Q: The target is a bacterial L-dopachrome isomerase, with the sequence: MPLISLKTSVEIPENKREALLSELSKIVAESTGKPEQYVMAIIETADFMMGGHPSMAAFADVRGIGGINRETNAKISEKLCALLESRLSISPQRVYINFTDIPASNWGCNGSTFG

The starting minibinder is: GLSAADKEAAPQLIKELAQMSPEEVKAVVKGEGSEENERRLALLKKLMREEWDNSEEFREFLAEKIREAGGKKLVLEDYLEIFVEYLRAKVRSQ

The two are predicted to dock like this:
Amino acid sequence: MPLISLKTSVEIPENKREALLSELSKIVAESTGKPEQYVMAIIETADFMMGGHPSMAAFADVRGIGGINRETNAKISEKLCALLESRLSISPQRVYINFTDIPASNWGCNGSTFG
Amino acid sequence: GLSAADKEAAPQLIKELAQMSPEEVKAVVKGEGSEENERRLALLKKLMREEWDNSEEFREFLAEKIREAGGKKLVLEDYLEIFVEYLRAKVRSQ
């Protein structure tokens, strides 16, 4: 079950949010090889400070049951940075991403866990 | 980094922006009303990204404008309008 949760300082107009969410979901599905039906994507606007300055920036938290490894993480990082630069004009230098591999027993769903 | 073509085109764009009304600037930052505004917007985005990465002066200018906004969430067009204000101020101070 992959998750991508994106926070950014740039507000997304309501009429563009679904398209951006869809692109995030596809990046994760394509990079991990997992069916898109299992991907959750979240966007939030937040205040950022980097290096002591309010900043145009983004932070993404990417989690999955498997599919988190050096090769996949690099693909996601490359594609996410390109997307945010294209859509939001955020420099890749101000995009940070955490990747977390989650044991199946640590992911709850439908009142139970996957593991 | 800016391409050679972008560097060559930047001075003219800055001159044009300095002479525009607020409504003309809004059309540029939205890329509306002409193919020329689409080209202007594409270059303006590149210039803002380059200045943000390389100019402490711009980072401080932007920080001040964000504080003045008092917690209002800013869309990309708002950031671009702030950048235009910065460019106009730079022209005037020179």

A: All structures and binding effects discussed here are computed, not measured.

Q: E56H with Y79F: keep or toss, going by predicted binding?

A: Either; predicted binding is about the same, so the parent stays. The binder's E56 gives up a hydrogen bond to target H53. F79 still lies against target V10 and M56 but lacks the hydroxyl that bonded to the backbone of S9. Neither bond seems essential here.

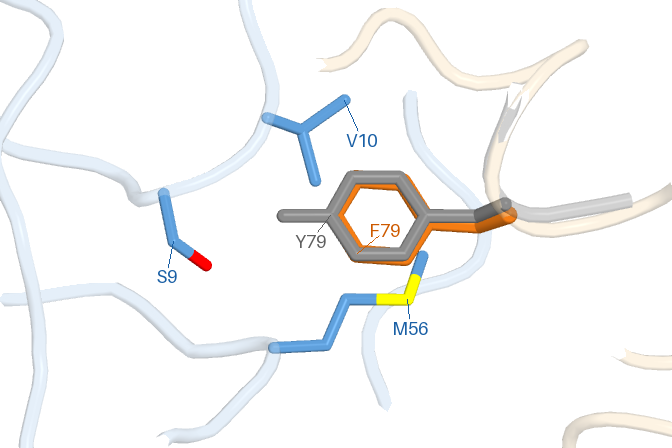
Y79F beside target S9, V10 and M56, with the old side chain gray, the new one orange and target residues blue. Each close-up shows one of several predicted models, with close polar atoms joined by dashes; a bond that most other predictions lack is treated as absent in the text.

Q: Sort K45Q with L74M into one of three bins: stronger binder, weaker binder, or no change.

A: Stronger binder, as predicted, and it becomes the parent. In the binder's third helix, K45 only grazed target S86 and S89, whereas Q45 settles against S89. Nearby, binder R49 gains a hydrogen bond to S89 and D53 meets target Q93. Loop position 74 keeps its backbone hydrogen bond to target E11. The new contacts cluster along helix 3, but the two edits can't be credited separately.

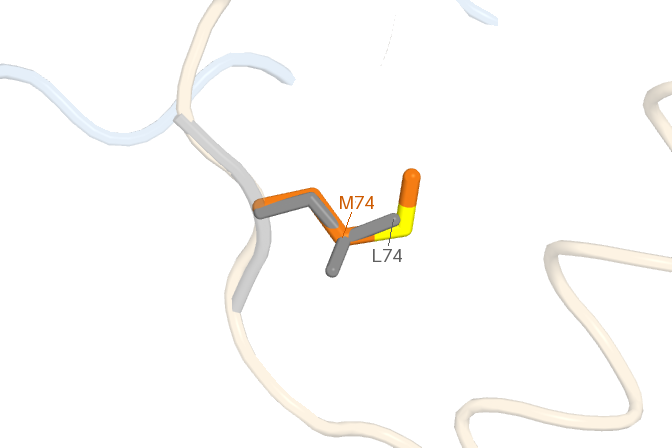
The binder's L74M edit, with no target residue close enough to be drawn.

Q: Would the L76F variant be preferred over the parent for engaging the target?

A: No, the parent is predicted to bind better. F76, in helix 5, touches target L88 and S89 just as leucine did. Despite gains elsewhere, including a salt bridge from binder E77 to target K16, the binder's Q45 and R49 loosen their hold on S89, and its M48 leaves target M56. The bulkier ring may be nudging helix 3 out of place.

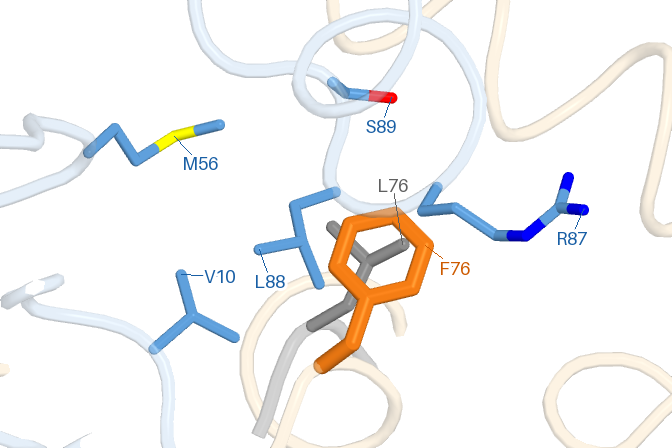
L76F among target V10, M56, R87, L88 and S89.

Q: Assess whether R49P damages binding to the target.

A: It doesn't; predicted binding improves, and this is the new parent. Arginine made a salt bridge with target E85 and a hydrogen bond to S89. Proline gives up both and nestles against E85, S89 and S91. Binder Q45 now hydrogen-bonds to the backbone of target S86 and, through its own backbone, to S89. Binder W52 gains a bond to target S55, while Y79 loses its bond to S9. Proline often disrupts helices, but here its compact ring probably lets helix 3 seat more snugly.

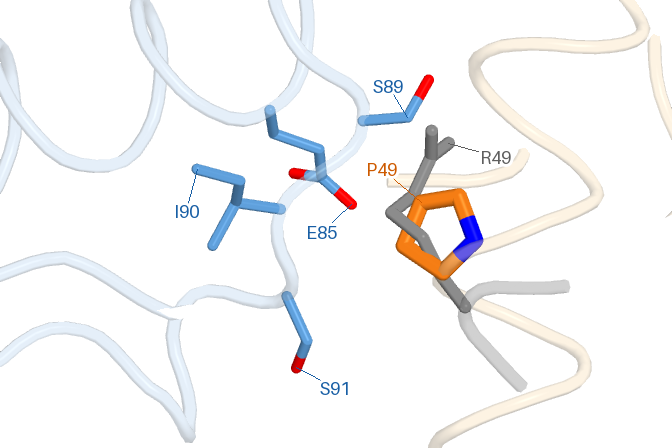
R49P facing target E85, S89, I90 and S91.

Q: D53E, R59E, I66L and Y79H together: keep or toss?

A: Toss; predicted binding is far worse. E53 retains aspartate's hydrogen bond to target S91, but its longer side chain brings negative charge near target E85. E59 contacts target H53, L66 adds S55 to its contact with P54, and H79 stays on V10 and M56. Binder W52 loses its bond to S55. Charge repulsion is a plausible cause, though none of the four edits is isolated.

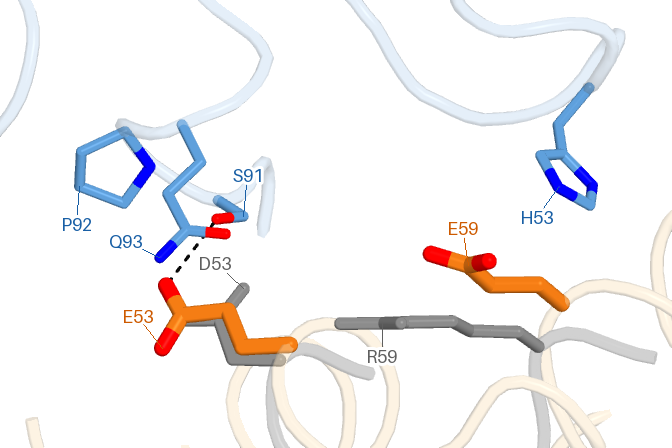
D53E and R59E near target H53, S91, P92 and Q93.

Q: Which bin takes G1E, Q45F, R59S and R67K combined: stronger, weaker or no change?

A: Weaker by a wide margin in the predictions. F45 lies against target S86, R87 and S89, but its ring cannot replace glutamine's hydrogen bond to the S86 backbone. K67 loses arginine's bond to the backbone of target G52, S59 has no steady contact, and position 1 remains peripheral. Binder W52 also leaves target S55. The lost bonds to the target's backbone may matter, but the blame can't be divided.

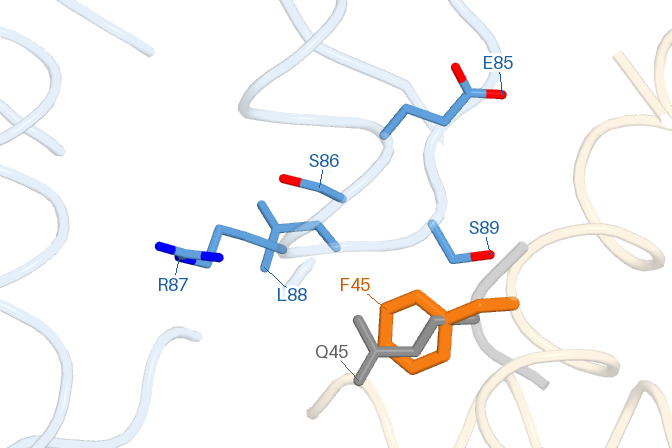
Q45F alongside target E85, S86, R87, L88 and S89.

Q: Is V75T preferable to the parent for engaging the target?

A: No; neither is predicted to bind better, and the parent stays. In the binder's loop, valine touches target E11 and P13, while the similarly shaped but more polar threonine keeps only E11. The P13 contact appears to contribute little.

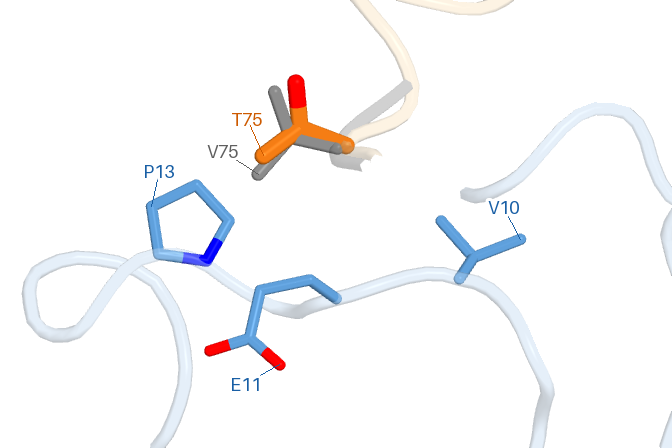
V75T next to target V10, E11 and P13.

Q: Does R59L damage binding?

A: It does; predicted binding suffers. In helix 4, arginine merely brushed target H53, and leucine merely brushes R94. Binder A63 shifts from target P54 to H53, and W52 loses its bond to S55, while binder I66 and Y79 gain contacts. These mixed changes don't clearly explain the decline.

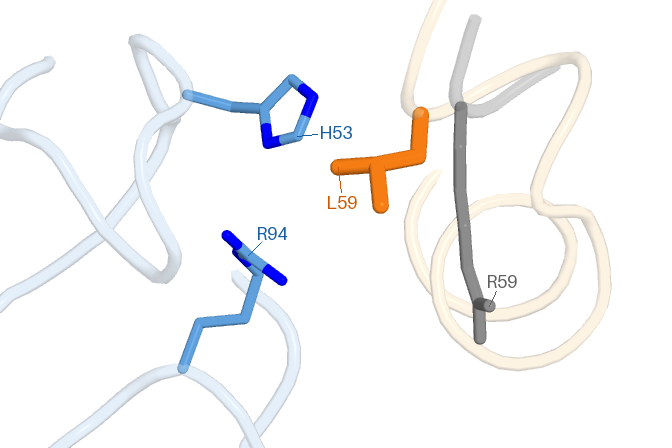
R59L near target H53 and R94.

Q: Keep or toss E35P, binding-wise?

A: Either; modelled binding is essentially unaffected, and the edit isn't carried forward. Neither residue makes steady contact with the target from this spot in helix 3. Binder W52 loses its hydrogen bond to target S55 here too, which suggests that this loss alone doesn't account for the earlier declines.

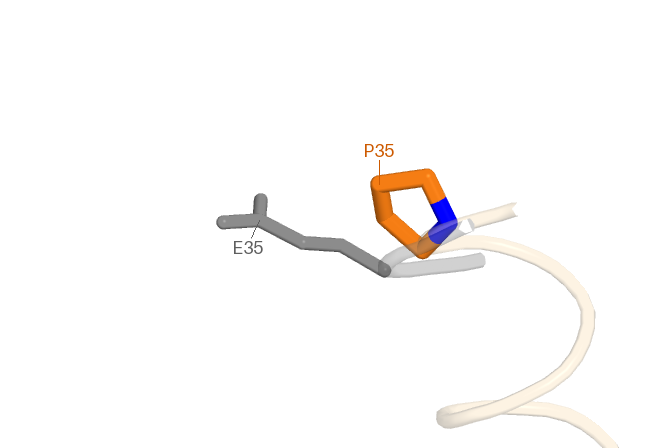
The binder's E35P edit, with no target residue near enough to be shown.

Q: Sort P49R with V75T: stronger binder, weaker binder, or no change?

A: Weaker binder, by prediction. Arginine recovers its salt bridge with target E85 and its bond to S89, but binder Q45 loses both hydrogen bonds, to S86 and S89. T75 again lets go of target P13. Since V75T alone made little difference, the arginine is the likelier cause.

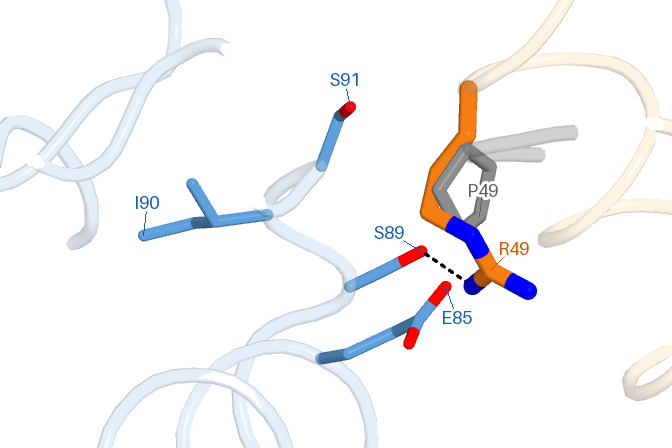
P49R beside target E85, S89, I90 and S91.

Q: Would P49Y be preferred over the parent?

A: No, the parent is predicted to bind far better. Proline fitted against target E85, S89 and S91, but with tyrosine the binder has no reliable placement, so there are no new contacts to interpret. A large aromatic ring may simply not fit where the two proteins come so close.

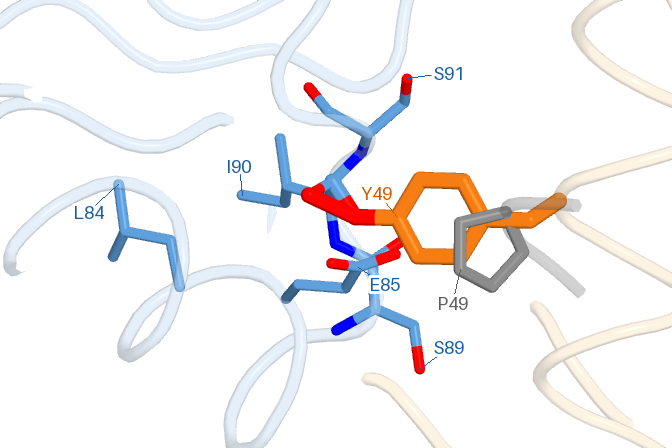
P49Y with target L84, E85, S89, I90 and S91.

Q: Assess whether E51N, R59Q, L62Q and A89E together damage binding.

A: They don't; predicted binding improves, and this candidate becomes the parent. In helix 4, L62 only skimmed target S55 and M56, whereas Q62 hydrogen-bonds to S55. Binder I66 also reaches S55, and Y79 regains its bond to the target's S9 backbone. Q59 stays at the fringe, and binder positions 51 and 89 make no steady contact. Pairing an amide with the serine is an appealing explanation, although L62Q never appears alone.

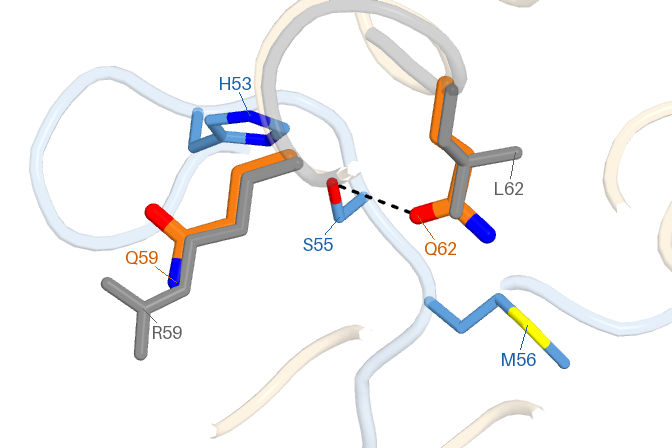
L62Q and R59Q near target H53, S55 and M56.

Q: G1R, D53I, E60F and L76M as a set: keep or toss?

A: Toss; computed binding is much worse. I53 touches target S91 and Q93 but cannot make aspartate's hydrogen bond to S91. M76 stays on target L88, while positions 1 and 60 hardly reach the target. Binder Q45 loses its bond to target S86, and I66 leaves S55. A greasy side chain against polar partners could be costly, but any of the edits may contribute.

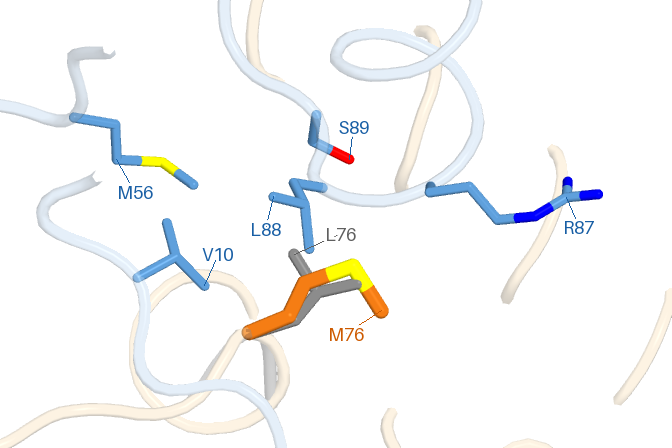
L76M surrounded by target V10, M56, R87, L88 and S89.

Q: Into which bin does P49R alone go: stronger, weaker or no change?

A: Much weaker, according to the prediction. Arginine again forms the salt bridge with target E85 and the bond to S89, while proline's contact with S91 disappears. Binder Q45 again loses both hydrogen bonds, and D53 leaves target Q93. This single edit suggests that the salt bridge is worth less than the close fit it displaces.

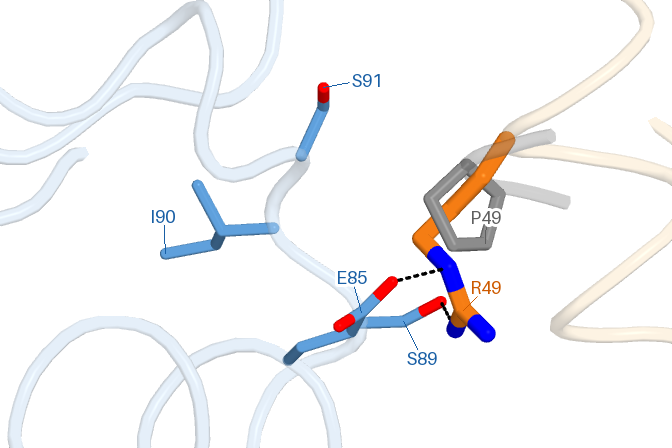
P49R against target E85, S89, I90 and S91.

Q: Would a candidate with Q45R, D53A, Q62R and Y79L be preferred over the parent?

A: No, the parent is expected to bind far better. The original side chains hydrogen-bonded to target S86, S91, S55 and S9, respectively. With all four replaced, no trustworthy bound arrangement emerges. Disturbing so many polar contacts at once could explain that, but it says little about any one.

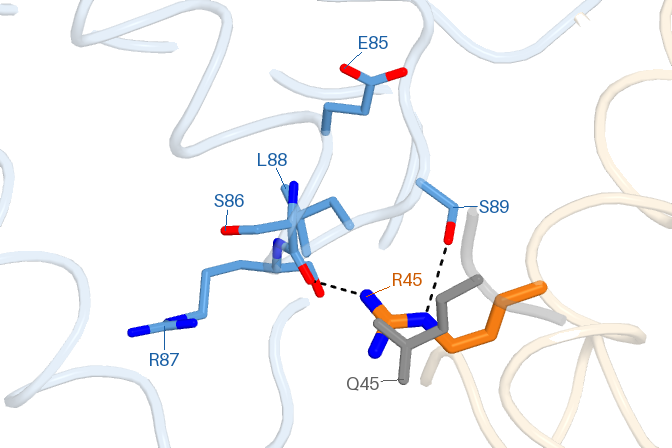
Q45R near target E85, S86, R87, L88 and S89.

Q: Do G1L, Q59R, Q62V and A63E together damage binding?

A: They do; predicted binding suffers greatly. V62 loses glutamine's bond to target S55 and makes no steady contact. E63 keeps alanine's contact with target P54 and adds a hydrogen bond to H53, while positions 1 and 59 remain marginal. Binder R67 comes off P54, and W52 and Y79 lose their hydrogen bonds. Losing the amide or crowding P54 could be responsible; this candidate can't distinguish them.

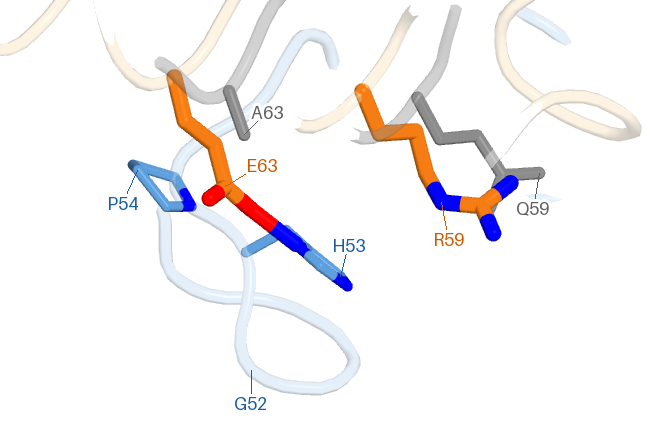
A63E and Q59R beside target G52, H53 and P54.

Q: Which design comes out best overall?

A: The one carrying K45Q, R49P, E51N, R59Q, L62Q, L74M and A89E. It is predicted to bind far better than the start, with a confidently modelled interface. Its sequence is: GLSAADKEAAPQLIKELAQMSPEEVKAVVKGEGSEENERRLALLQKLMPENWDNSEEFQEFQAEKIREAGGKKMVLEDYLEIFVEYLREKVRSQ

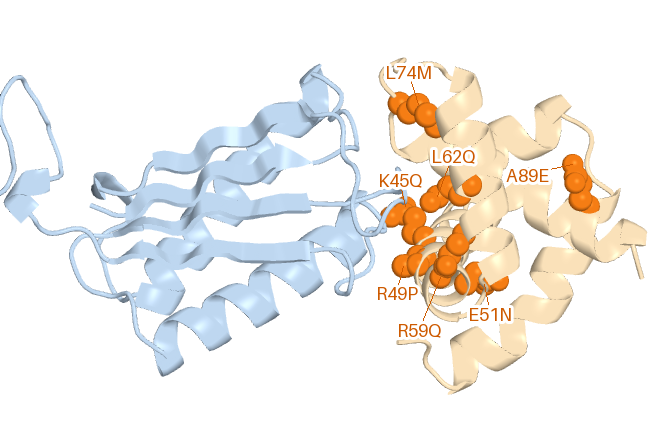
The whole final complex, with the target pale blue, the binder pale orange and side chains that differ from the start as orange spheres.

Q: What does this target want from a binder?

A: Along target residues 85 to 93, the predictions favor a close fit with well-placed hydrogen bonds. The clearest preference is compact proline at binder position 49, against target S89 and S91. It is flanked by Q45, bonding to target S86 and S89, and D53, bonding to S91, while L76 supplies a moderately sized hydrophobic contact with target L88.

Around target residues 53 to 56, the favored design uses the binder's aromatic W52 and polar Q62 at S55, its small A63 along with I66 and R67 at P54, and its M48 at M56. At target residues 9 to 13, it uses a backbone hydrogen bond from binder position 74 to E11 and an aromatic ring at 79 against V10 and M56. Threonine is tolerated at binder position 75.

The predictions disfavor arginine or tyrosine at binder position 49, phenylalanine at 76 and leucine at 59. Replacing Q45, D53 or Q62 also looks risky, though that evidence comes only from combined edits. An added salt bridge is no reason to accept an edit that unsettles its neighbors.